# Side-chain swaps in a minibinder against succinate dehydrogenase

The target is succinate dehydrogenase from Rhodobacterales, and the sequence used may represent just one domain.

Target sequence: MLRALAIGLTAVSLSGCVTDGIVQDTSREAAKRVVTPIVVDKFPGGNTEAYSNCIIDNATTDEIFSLAKAAVTGVDQSTVNTVVTISTRGDTLKCFLKAELGSVTG

The site is mostly helical, with an adjoining loop, and it faces a three-helix minibinder of 76 residues.

Starting binder: NDSEEEEILKEFIKKLLDLVENFSEKVSKWIKENGDDDDEAIDMIADFIKYIRAAIRSLAKRFSKKSIKKIIEALA

Here is the predicted structure of the unmutated complex.
């Protein structure tokens, strides 16, 4: 009982810290699950895994949360717009280029 | 020799990186001017990716995998 209450209190504090860490890690995974089908549908013939990683790695924190939210609420036009916005960034496109270079050495 | 091959490959990759930056600028400007047409932006990106992929496949026919891997590591 006391151990459960201490875990509960730690969970409240840990919910603050763990929620931030869990939300970031879970949000990134959820965002990747949202982005991957969009990449398959919109950028056929590309290295899907690498392109998904490129998009996630070059997304802002707010964009990650928006994409992750779509895993719960469903993909809509704003989701696709977010992916397009990230995909037009120079760093994202350079990441795509690096992925294509990697594919020919593999 | 390896040094000359790497220098030529570096220049080619630099040109591809310059094309990427130019494309990023062009498509970003287009989106600002045409903001609601994600489908057209997607088509532009997909066509650019096809072009880059074709250029890289041609590069892979001309340059060794060792040289390409070395340049990839330098792109950190």
């Amino acid at each position: 009982m006391l151990r459960a209450l201490a875990i509960g209190l730690t969970a409240v504090s840990l919910s603050g810290c763990v929620t931030d860490g869990i939300v970031q890690d879970t949000s990134r995974e959820a965002a990747k699950r949202v982005v991957t089908p969009i990449v398959v549908d919109k950028f056929p013939g590309g290295n899907t895994e690498a392109y998904s990683n490129c998009i996630i790695d070059n997304a802002t924190t707010d964009e990650i949360f928006s994409l992750a939210k779509a895993a719960v609420t469903g993909v809509d036009q704003s989701t696709v717009n977010t992916v397009v916005t990230i995909s037009t960034r120079g760093d994202t496109l350079k990441c795509f280029l690096k992925a294509e270079l990697g594919s020919v050495t593999g | 020799n390896d040094s000359e091959e790497e220098e030529i490959l570096k220049e080619f990759i630099k040109k591809l990186l310059d094309l990427v930056e130019n494309f990023s600028e062009k498509v970003s400007k287009w989106i600002k001017e045409n903001g609601d047409d994600d489908d057209e932006a997607i088509d532009m990106i997909a066509d650019f990716i096809k072009y880059i992929r074709a250029a890289i496949r041609s590069l892979a026919k001309r340059f060794s995998k060792k040289s390409i891997k070395k340049i990839i590591e330098a792109l950190a």

On the target, the site takes in Lys42 through Asn47, Tyr51, and helical residues from Gln77 to Thr105. Every structure and outcome here is a computer prediction, not a laboratory measurement. Each variant is built from and compared with the incumbent, the best design so far, and all swaps are in the binder.

## Variant 1: Arg53 to Glu

Arg53, in helix 2, forms a salt bridge with target Glu100 and a hydrogen bond to the backbone of target Gly45. From what the model says, swapping it for Glu likely has little effect on binding, so the starting design remains the incumbent.

Both interactions vanish, and two negative charges become neighbors. New packing by binder Phe48 and Ile52 may offset the cost.

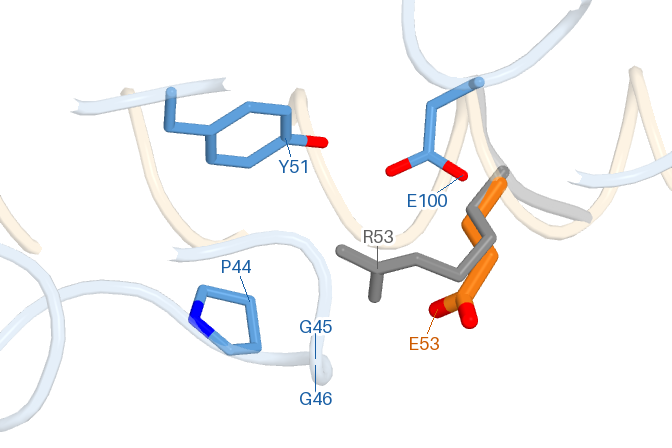
Arg53 to Glu, with the old side chain in gray, the new in orange, and target residues including Gly45 and Glu100 in blue. Only one of the repeated predictions is pictured each time, with dashes for its possible hydrogen bonds; a bond that most other predictions lack is treated as absent in the text.

## Variant 2: Ser24 to Ala, Asp38 to Val, Leu75 to Ile

Ser24, in helix 1, hydrogen-bonds to the target backbone at Thr88 and Gly90. Asp38, in helix 2, bonds to target Asn81, and the backbone of Leu75, in the tail, to target Lys98. These swaps, when placed in the incumbent, shift predicted binding favorably, and all three are carried forward.

Those hydrogen bonds disappear, but Val38 still rests against target Asn81 and Val84, and Ile75 against target Lys98. Removing a charge beside the target's nonpolar Val84 may help, although no swap can be credited individually.

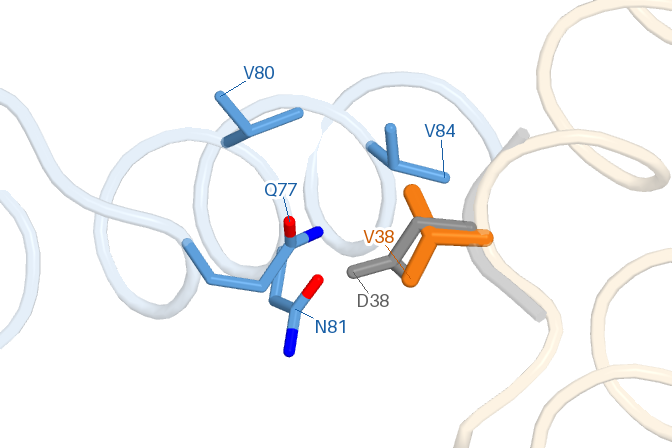
Asp38 to Val, near target Asn81 and Val84.

## Variant 3: Ile72 to Lys

Ile72, in helix 3, lies against target Leu101. Swapping it for Lys improves predicted affinity, and this variant becomes the incumbent.

Lys72 keeps that contact and reaches target Gly102, while binder Ile52 picks up target Glu100. Lysine's long hydrocarbon stem can plausibly pack here while its charged tip stays in water.

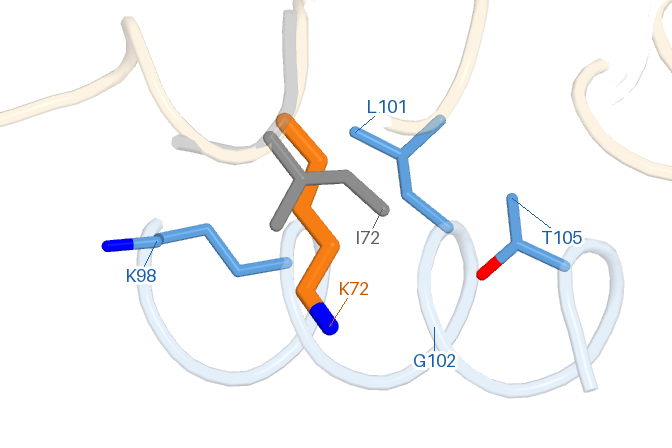
Ile72 to Lys, near target Leu101 and Gly102.

## Variant 4: Ala46 to Leu

Ala46, in helix 2, meets Pro44 of the target loop. If we introduce Leu, we see looser predicted binding, and the incumbent stands.

Leu46 touches target Phe43 instead, and binder Ile49 and Lys50 also lose target Pro44. The larger side chain probably disturbs the close fit between helix and loop.

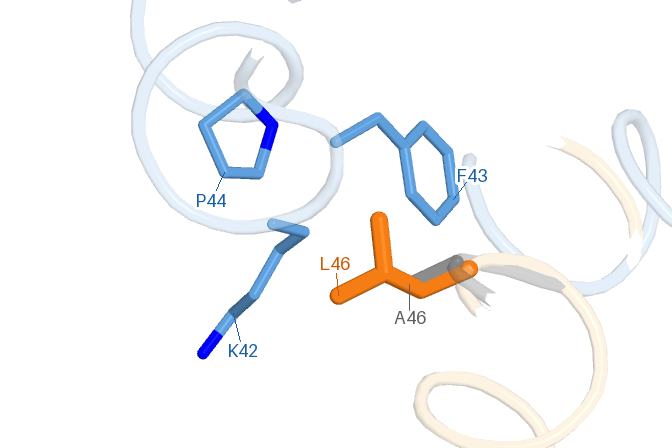
Ala46 to Leu, beside target Lys42, Phe43 and Pro44.

## Variant 5: Ala76 to Pro

Ala76, the binder's last residue, only grazes target Lys94 and Lys98. According to the model, Pro likely makes no real difference to binding, and Ala stays.

Pro76 is just as peripheral. Its rigid ring presumably has little to disrupt at the end of the chain.

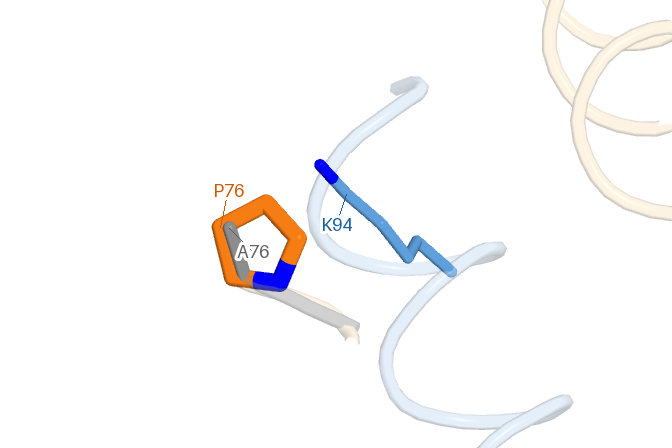
Ala76 to Pro, near target Lys94.

## Variant 6: Asp2 to Glu, Ala60 to Gln, Lys72 to Ile

Asp2, in helix 1, has no lasting target contact. Ala60, in helix 2, touches target Val104, and Lys72 spans target Leu101 and Gly102. Placed in the incumbent, these swaps shift predicted binding very unfavorably and are dropped.

Glu2 stays off the interface, Gln60 keeps its partner, and Ile72 loses target Gly102. Undoing variant 3 probably explains part of the decline, but the other swaps may contribute.

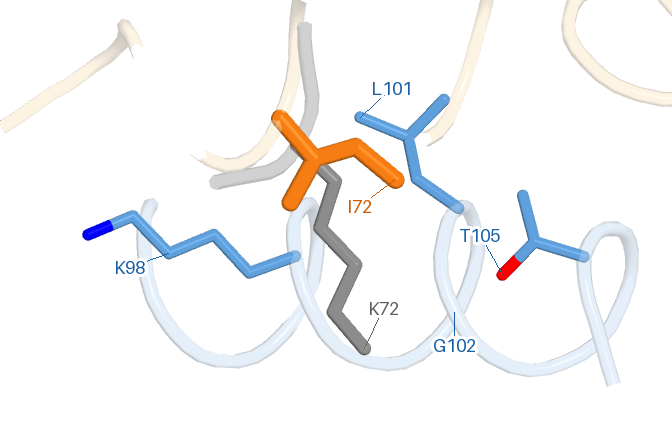
Lys72 to Ile, near target Leu101 and Gly102.

## Variant 7: Val38 to Ala, Ile49 to Met, Arg53 to Met

Val38 touches target Asn81 and Val84. Ile49, in helix 2, nestles among target Phe43, Pro44, Tyr51 and Phe96, while Arg53 links target Gly45 and Glu100. From what the model says, this combination likely diminishes binding greatly, so the incumbent stays.

Ala38 keeps its partners, Met53 packs without polar bonds, and Met49 retains only target Phe96. Flexible methionine may fill the aromatic pocket less well than branched isoleucine.

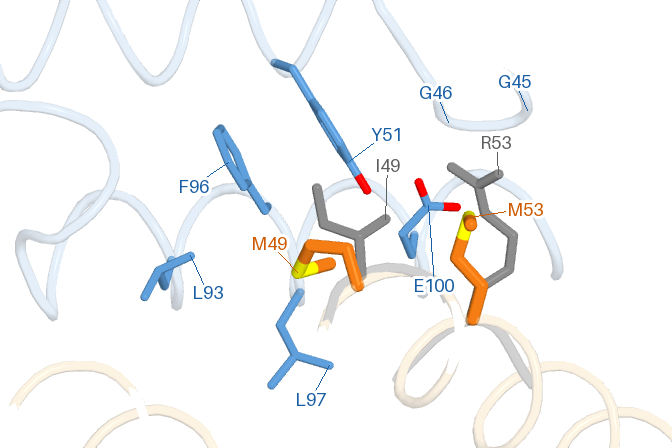
Ile49 to Met and Arg53 to Met, with target Gly45, Tyr51, Phe96 and Glu100.

## Variant 8: Leu17 to Phe, Ala24 to Phe, Ala60 to Val

Leu17, in helix 1, rests on target Lys94 and Leu97. Ala24 skims target Thr88, Gly90 and Leu93, and Ala60 meets target Val104. Note that these swaps sharply weaken predicted affinity, and none is kept.

Phe17 adds target Lys98, Phe24 presses on the surface alanine skimmed, and Val60 keeps its partner. However, binder Ala46 and Ile49 lose target Pro44, suggesting that added bulk changes how the binder sits.

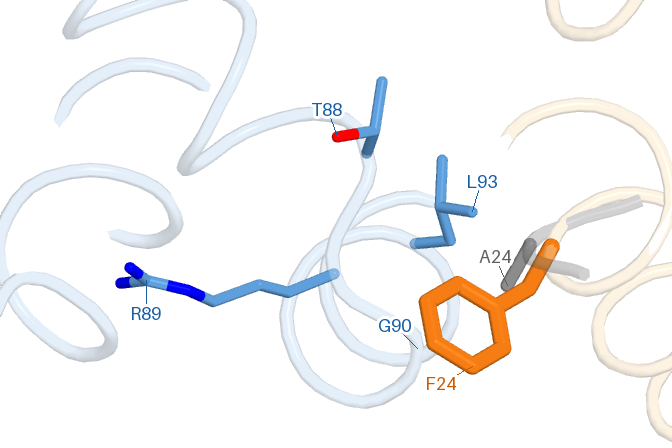
Ala24 to Phe, with target Thr88, Arg89, Gly90 and Leu93.

## Variant 9: Val20 to Glu, Ile56 to Leu, Lys69 to Arg

Val20, in helix 1, contacts target Leu93, Lys94 and Leu97. Ile56, in helix 2, contacts target Leu97, Glu100, Leu101 and Val104, and Lys69, in helix 3, meets target Thr105. If we introduce these swaps, computed binding becomes much looser, and the incumbent holds.

Glu20 bonds to the backbone of target Lys94 but loses target Leu97. Leu56 loses target Val104, and Arg69 only brushes its partner. A carboxylate among leucines is probably costly, as the altered fit at position 56 may be.

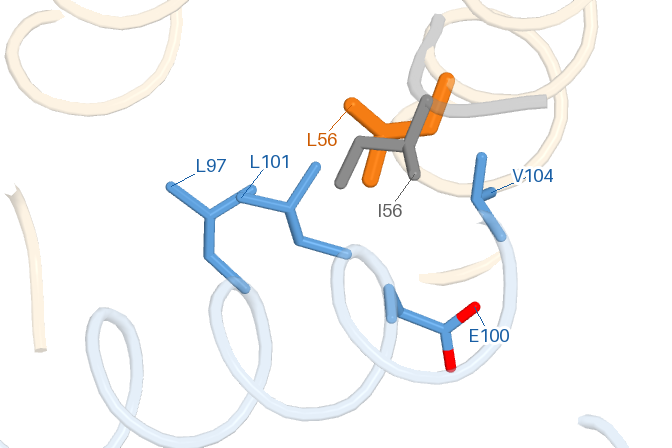
Ile56 to Leu, with target Leu97, Glu100, Leu101 and Val104.

## Variant 10: Ala46 to Lys, Lys72 to Arg, Ile75 to Leu

Ala46 touches target Pro44, and Lys72 target Leu101 and Gly102. In the incumbent, Ile75 lies on target Lys94 and Lys98, its backbone bonding to the latter. The model indicates that these swaps likely diminish binding, so they are set aside.

Lys46 moves onto target Lys42 and Phe43, Arg72 adds target Lys98, and Leu75 nearly disengages. Contacts with target Pro44 are lost as in variant 4, again suggesting limited room at binder position 46.

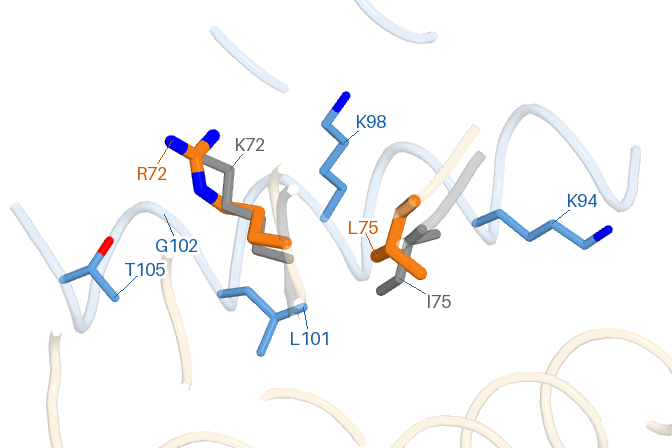
Lys72 to Arg and Ile75 to Leu, with target Lys94, Lys98 and Leu101.

## Variant 11: Ser28 to Tyr, Lys72 to Gln, Ile75 to Trp

Ser28, in helix 1, grazes target Thr88. Lys72 covers target Leu101 and Gly102, and Ile75 target Lys94 and Lys98. In the incumbent, these swaps shift predicted binding unfavorably and are not retained.

Tyr28 finds no stable partner, Gln72 trades its packing for a hydrogen bond to target Thr105, and Trp75 spreads over target Leu97, Lys98 and Leu101. The new contacts may not repay the loss of lysine's packing.

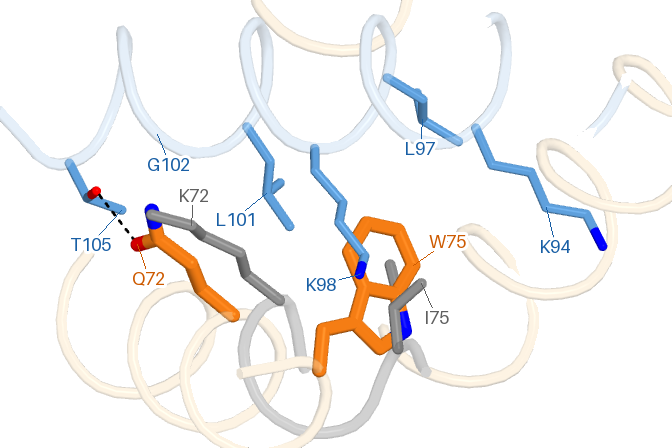
Ile75 to Trp and Lys72 to Gln, with target Leu97, Lys98, Leu101 and Thr105.

## Variant 12: Leu17 to Phe, Ile49 to Val, Ile56 to Leu

Leu17 touches target Lys94 and Leu97, Ile49 occupies the aromatic pocket, and Ile56 reaches from target Leu97 to Val104. Together, the swaps greatly weaken predicted affinity, leaving the incumbent in place.

Phe17 again adds target Lys98, but Val49 keeps only target Tyr51, and Leu56 loses target Val104. All three remain hydrophobic, so shape is the likely problem.

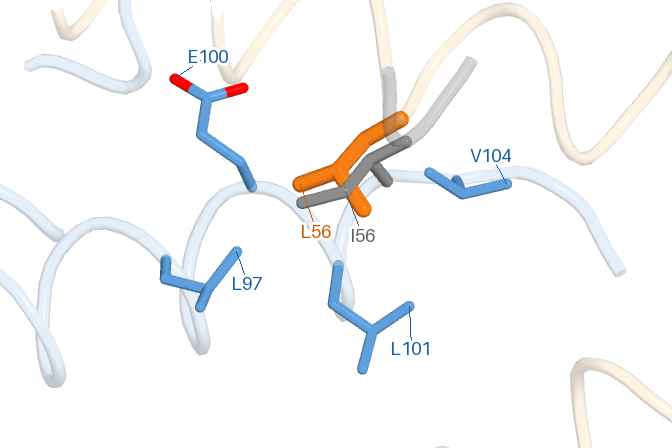
Ile56 to Leu, beside target Leu97, Leu101 and Val104.

## Variant 13: Lys50 to Arg, Lys65 to Arg, Lys69 to Arg

Lys50, in helix 2, touches target Pro44, while Lys65 and Lys69, in helix 3, touch target Thr105. If we introduce arginine at all three, predicted binding holds about steady, and the lysines stay.

Each arginine keeps the same partner. Either long, positive side chain appears to serve at these edges of the site.

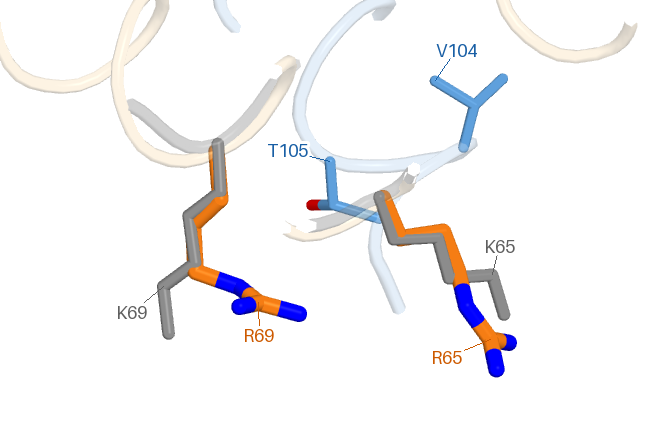
Lys65 to Arg and Lys69 to Arg, near target Val104 and Thr105.

## Variant 14: Val38 to Asp, Ile42 to Ala, Ile68 to Val

Val38 and Ile42, in helix 2, share target Val84, while Ile68, in helix 3, contacts target Leu101, Val104 and Thr105. From what the model says, these swaps likely diminish binding severely, and they are discarded.

Asp38 hydrogen-bonds to target Asn81, but neither it nor Ala42 holds target Val84. Val68 keeps only target Thr105. Thinner nonpolar packing at both ends of the site is a plausible cause.

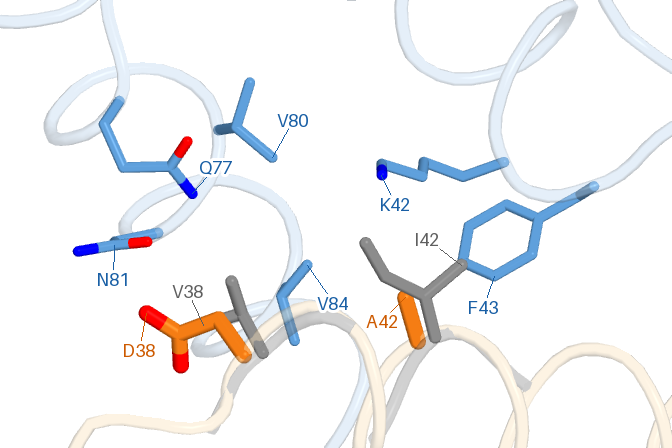
Val38 to Asp and Ile42 to Ala, with target Lys42, Asn81 and Val84.

## Variant 15: Ile49 to Val

Ile49 contacts target Phe43, Pro44, Tyr51 and Phe96. Valine, when placed in the incumbent, shifts predicted binding very unfavorably, so Ile stays.

Val49 still touches the aromatic residues, but it loses target Pro44, as do binder Ala46 and Lys50. Binder Phe48 also loses target Leu93. This isolated swap suggests that isoleucine's one extra carbon helps seat the surrounding stretch of helix.

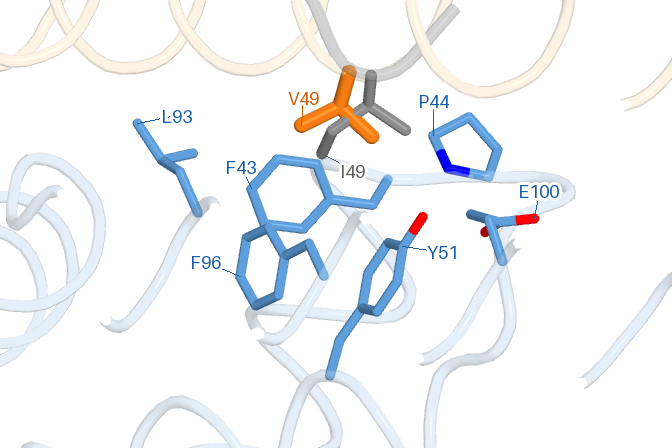
Ile49 to Val, among target Phe43, Pro44, Tyr51 and Phe96.

## Variant 16: Phe23 to Trp, Arg53 to Gln, Ile56 to Asn

Phe23, in helix 1, rests on target Leu93. Arg53 links target Gly45 and Glu100, and Ile56 covers the patch around target Leu97 and Leu101. These swaps weaken predicted affinity by a wide margin, and the incumbent remains.

Trp23 loses steady contact, while Gln53 gives up the salt bridge and adds a hydrogen bond to target Tyr51. Asn56 bonds to the backbone of target Glu100 but leaves both leucines. The polar gains probably cannot replace the lost hydrophobic packing.

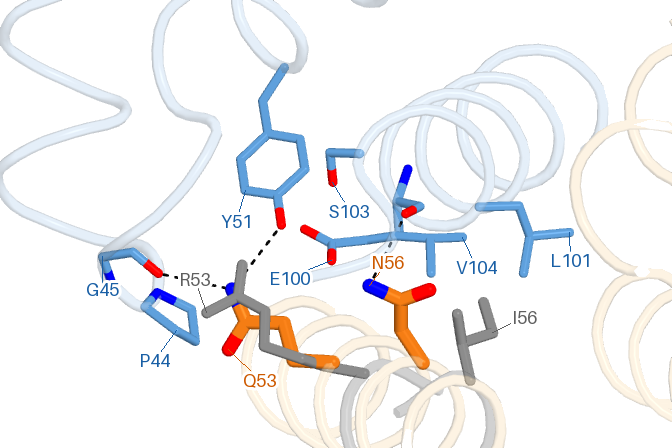
Arg53 to Gln and Ile56 to Asn, with target Gly45, Tyr51, Glu100 and Val104.

## Variant 17: Phe48 to Tyr

Phe48, in helix 2, lies against target Leu93. If we introduce Tyr, we see looser binding in the prediction, and Phe is retained.

Tyr48 keeps that contact, bonds to the same residue's backbone and adds target Phe96. These gains do not explain the result, although removing the hydroxyl from water may carry a cost.

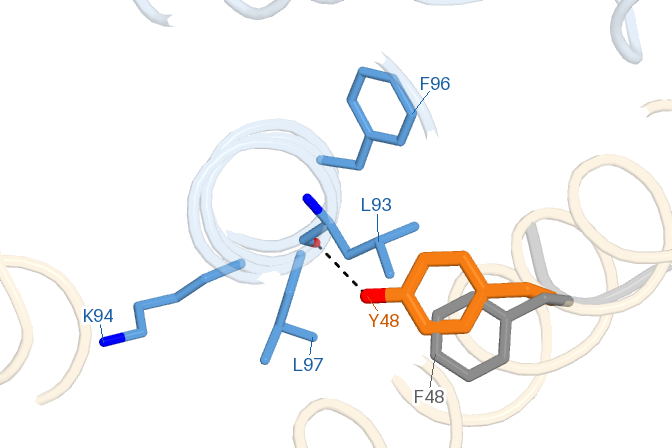
Phe48 to Tyr, near target Leu93 and Phe96.

## Variant 18: Arg53 to Lys, Ile56 to Leu, Lys65 to Phe

Arg53 bonds to target Gly45 and Glu100, Ile56 reaches from target Leu97 to Val104, and Lys65 touches target Thr105. By the model's account, these swaps likely diminish binding greatly, and none is adopted.

Lys53 preserves arginine's interactions, Phe65 makes only glancing contact, and Leu56 again loses target Val104. Every variant containing Leu56 fares far worse, which casts suspicion on it, though it is never tested alone.

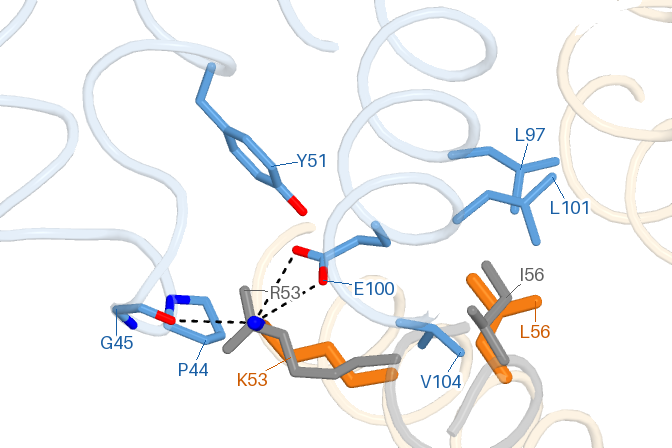
Arg53 to Lys and Ile56 to Leu, with target Gly45, Glu100 and Val104.

## The final design

The best design is variant 3, which carries Ser24 to Ala, Asp38 to Val, Ile72 to Lys and Leu75 to Ile. It is predicted to bind better than the start, with a confidently modelled interface.

Final binder: NDSEEEEILKEFIKKLLDLVENFAEKVSKWIKENGDDVDEAIDMIADFIKYIRAAIRSLAKRFSKKSIKKIKEAIA

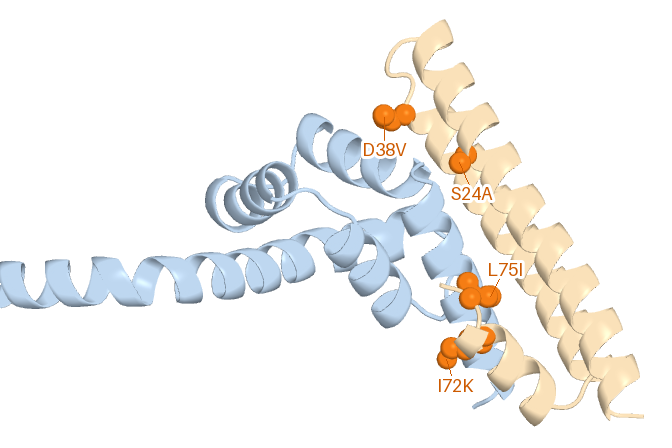
The final complex, with the target in pale blue, the binder in pale orange, and side chains that differ from the start as orange spheres.

## What this target wants from a binder

The predictions favor a closely fitted hydrophobic face. The clearest requirement is binder Ile49 among target Phe43, Pro44, Tyr51 and Phe96, where even valine falls well short. Single swaps also favor Ala over Leu at binder position 46, Phe over Tyr at 48, and Lys over Ile at 72.

Grouped swaps give less certain support to branched, nonpolar binder residues elsewhere: Ile56 and Ile68 against target Leu101 and Val104, Val20 against target Leu93 and Leu97, and Val38 and Ile42 against target Val84. Binder positions 50, 65 and 69 accept Lys or Arg, position 76 accepts Pro, and the Arg53 salt bridge appears dispensable, at least in the starting design.

The predictions argue against adding bulk at binder position 46, and possibly at 17 and 24. They also discourage shrinking or reshaping the core isoleucines, or putting polar groups into the hydrophobic face, even where a new hydrogen bond forms.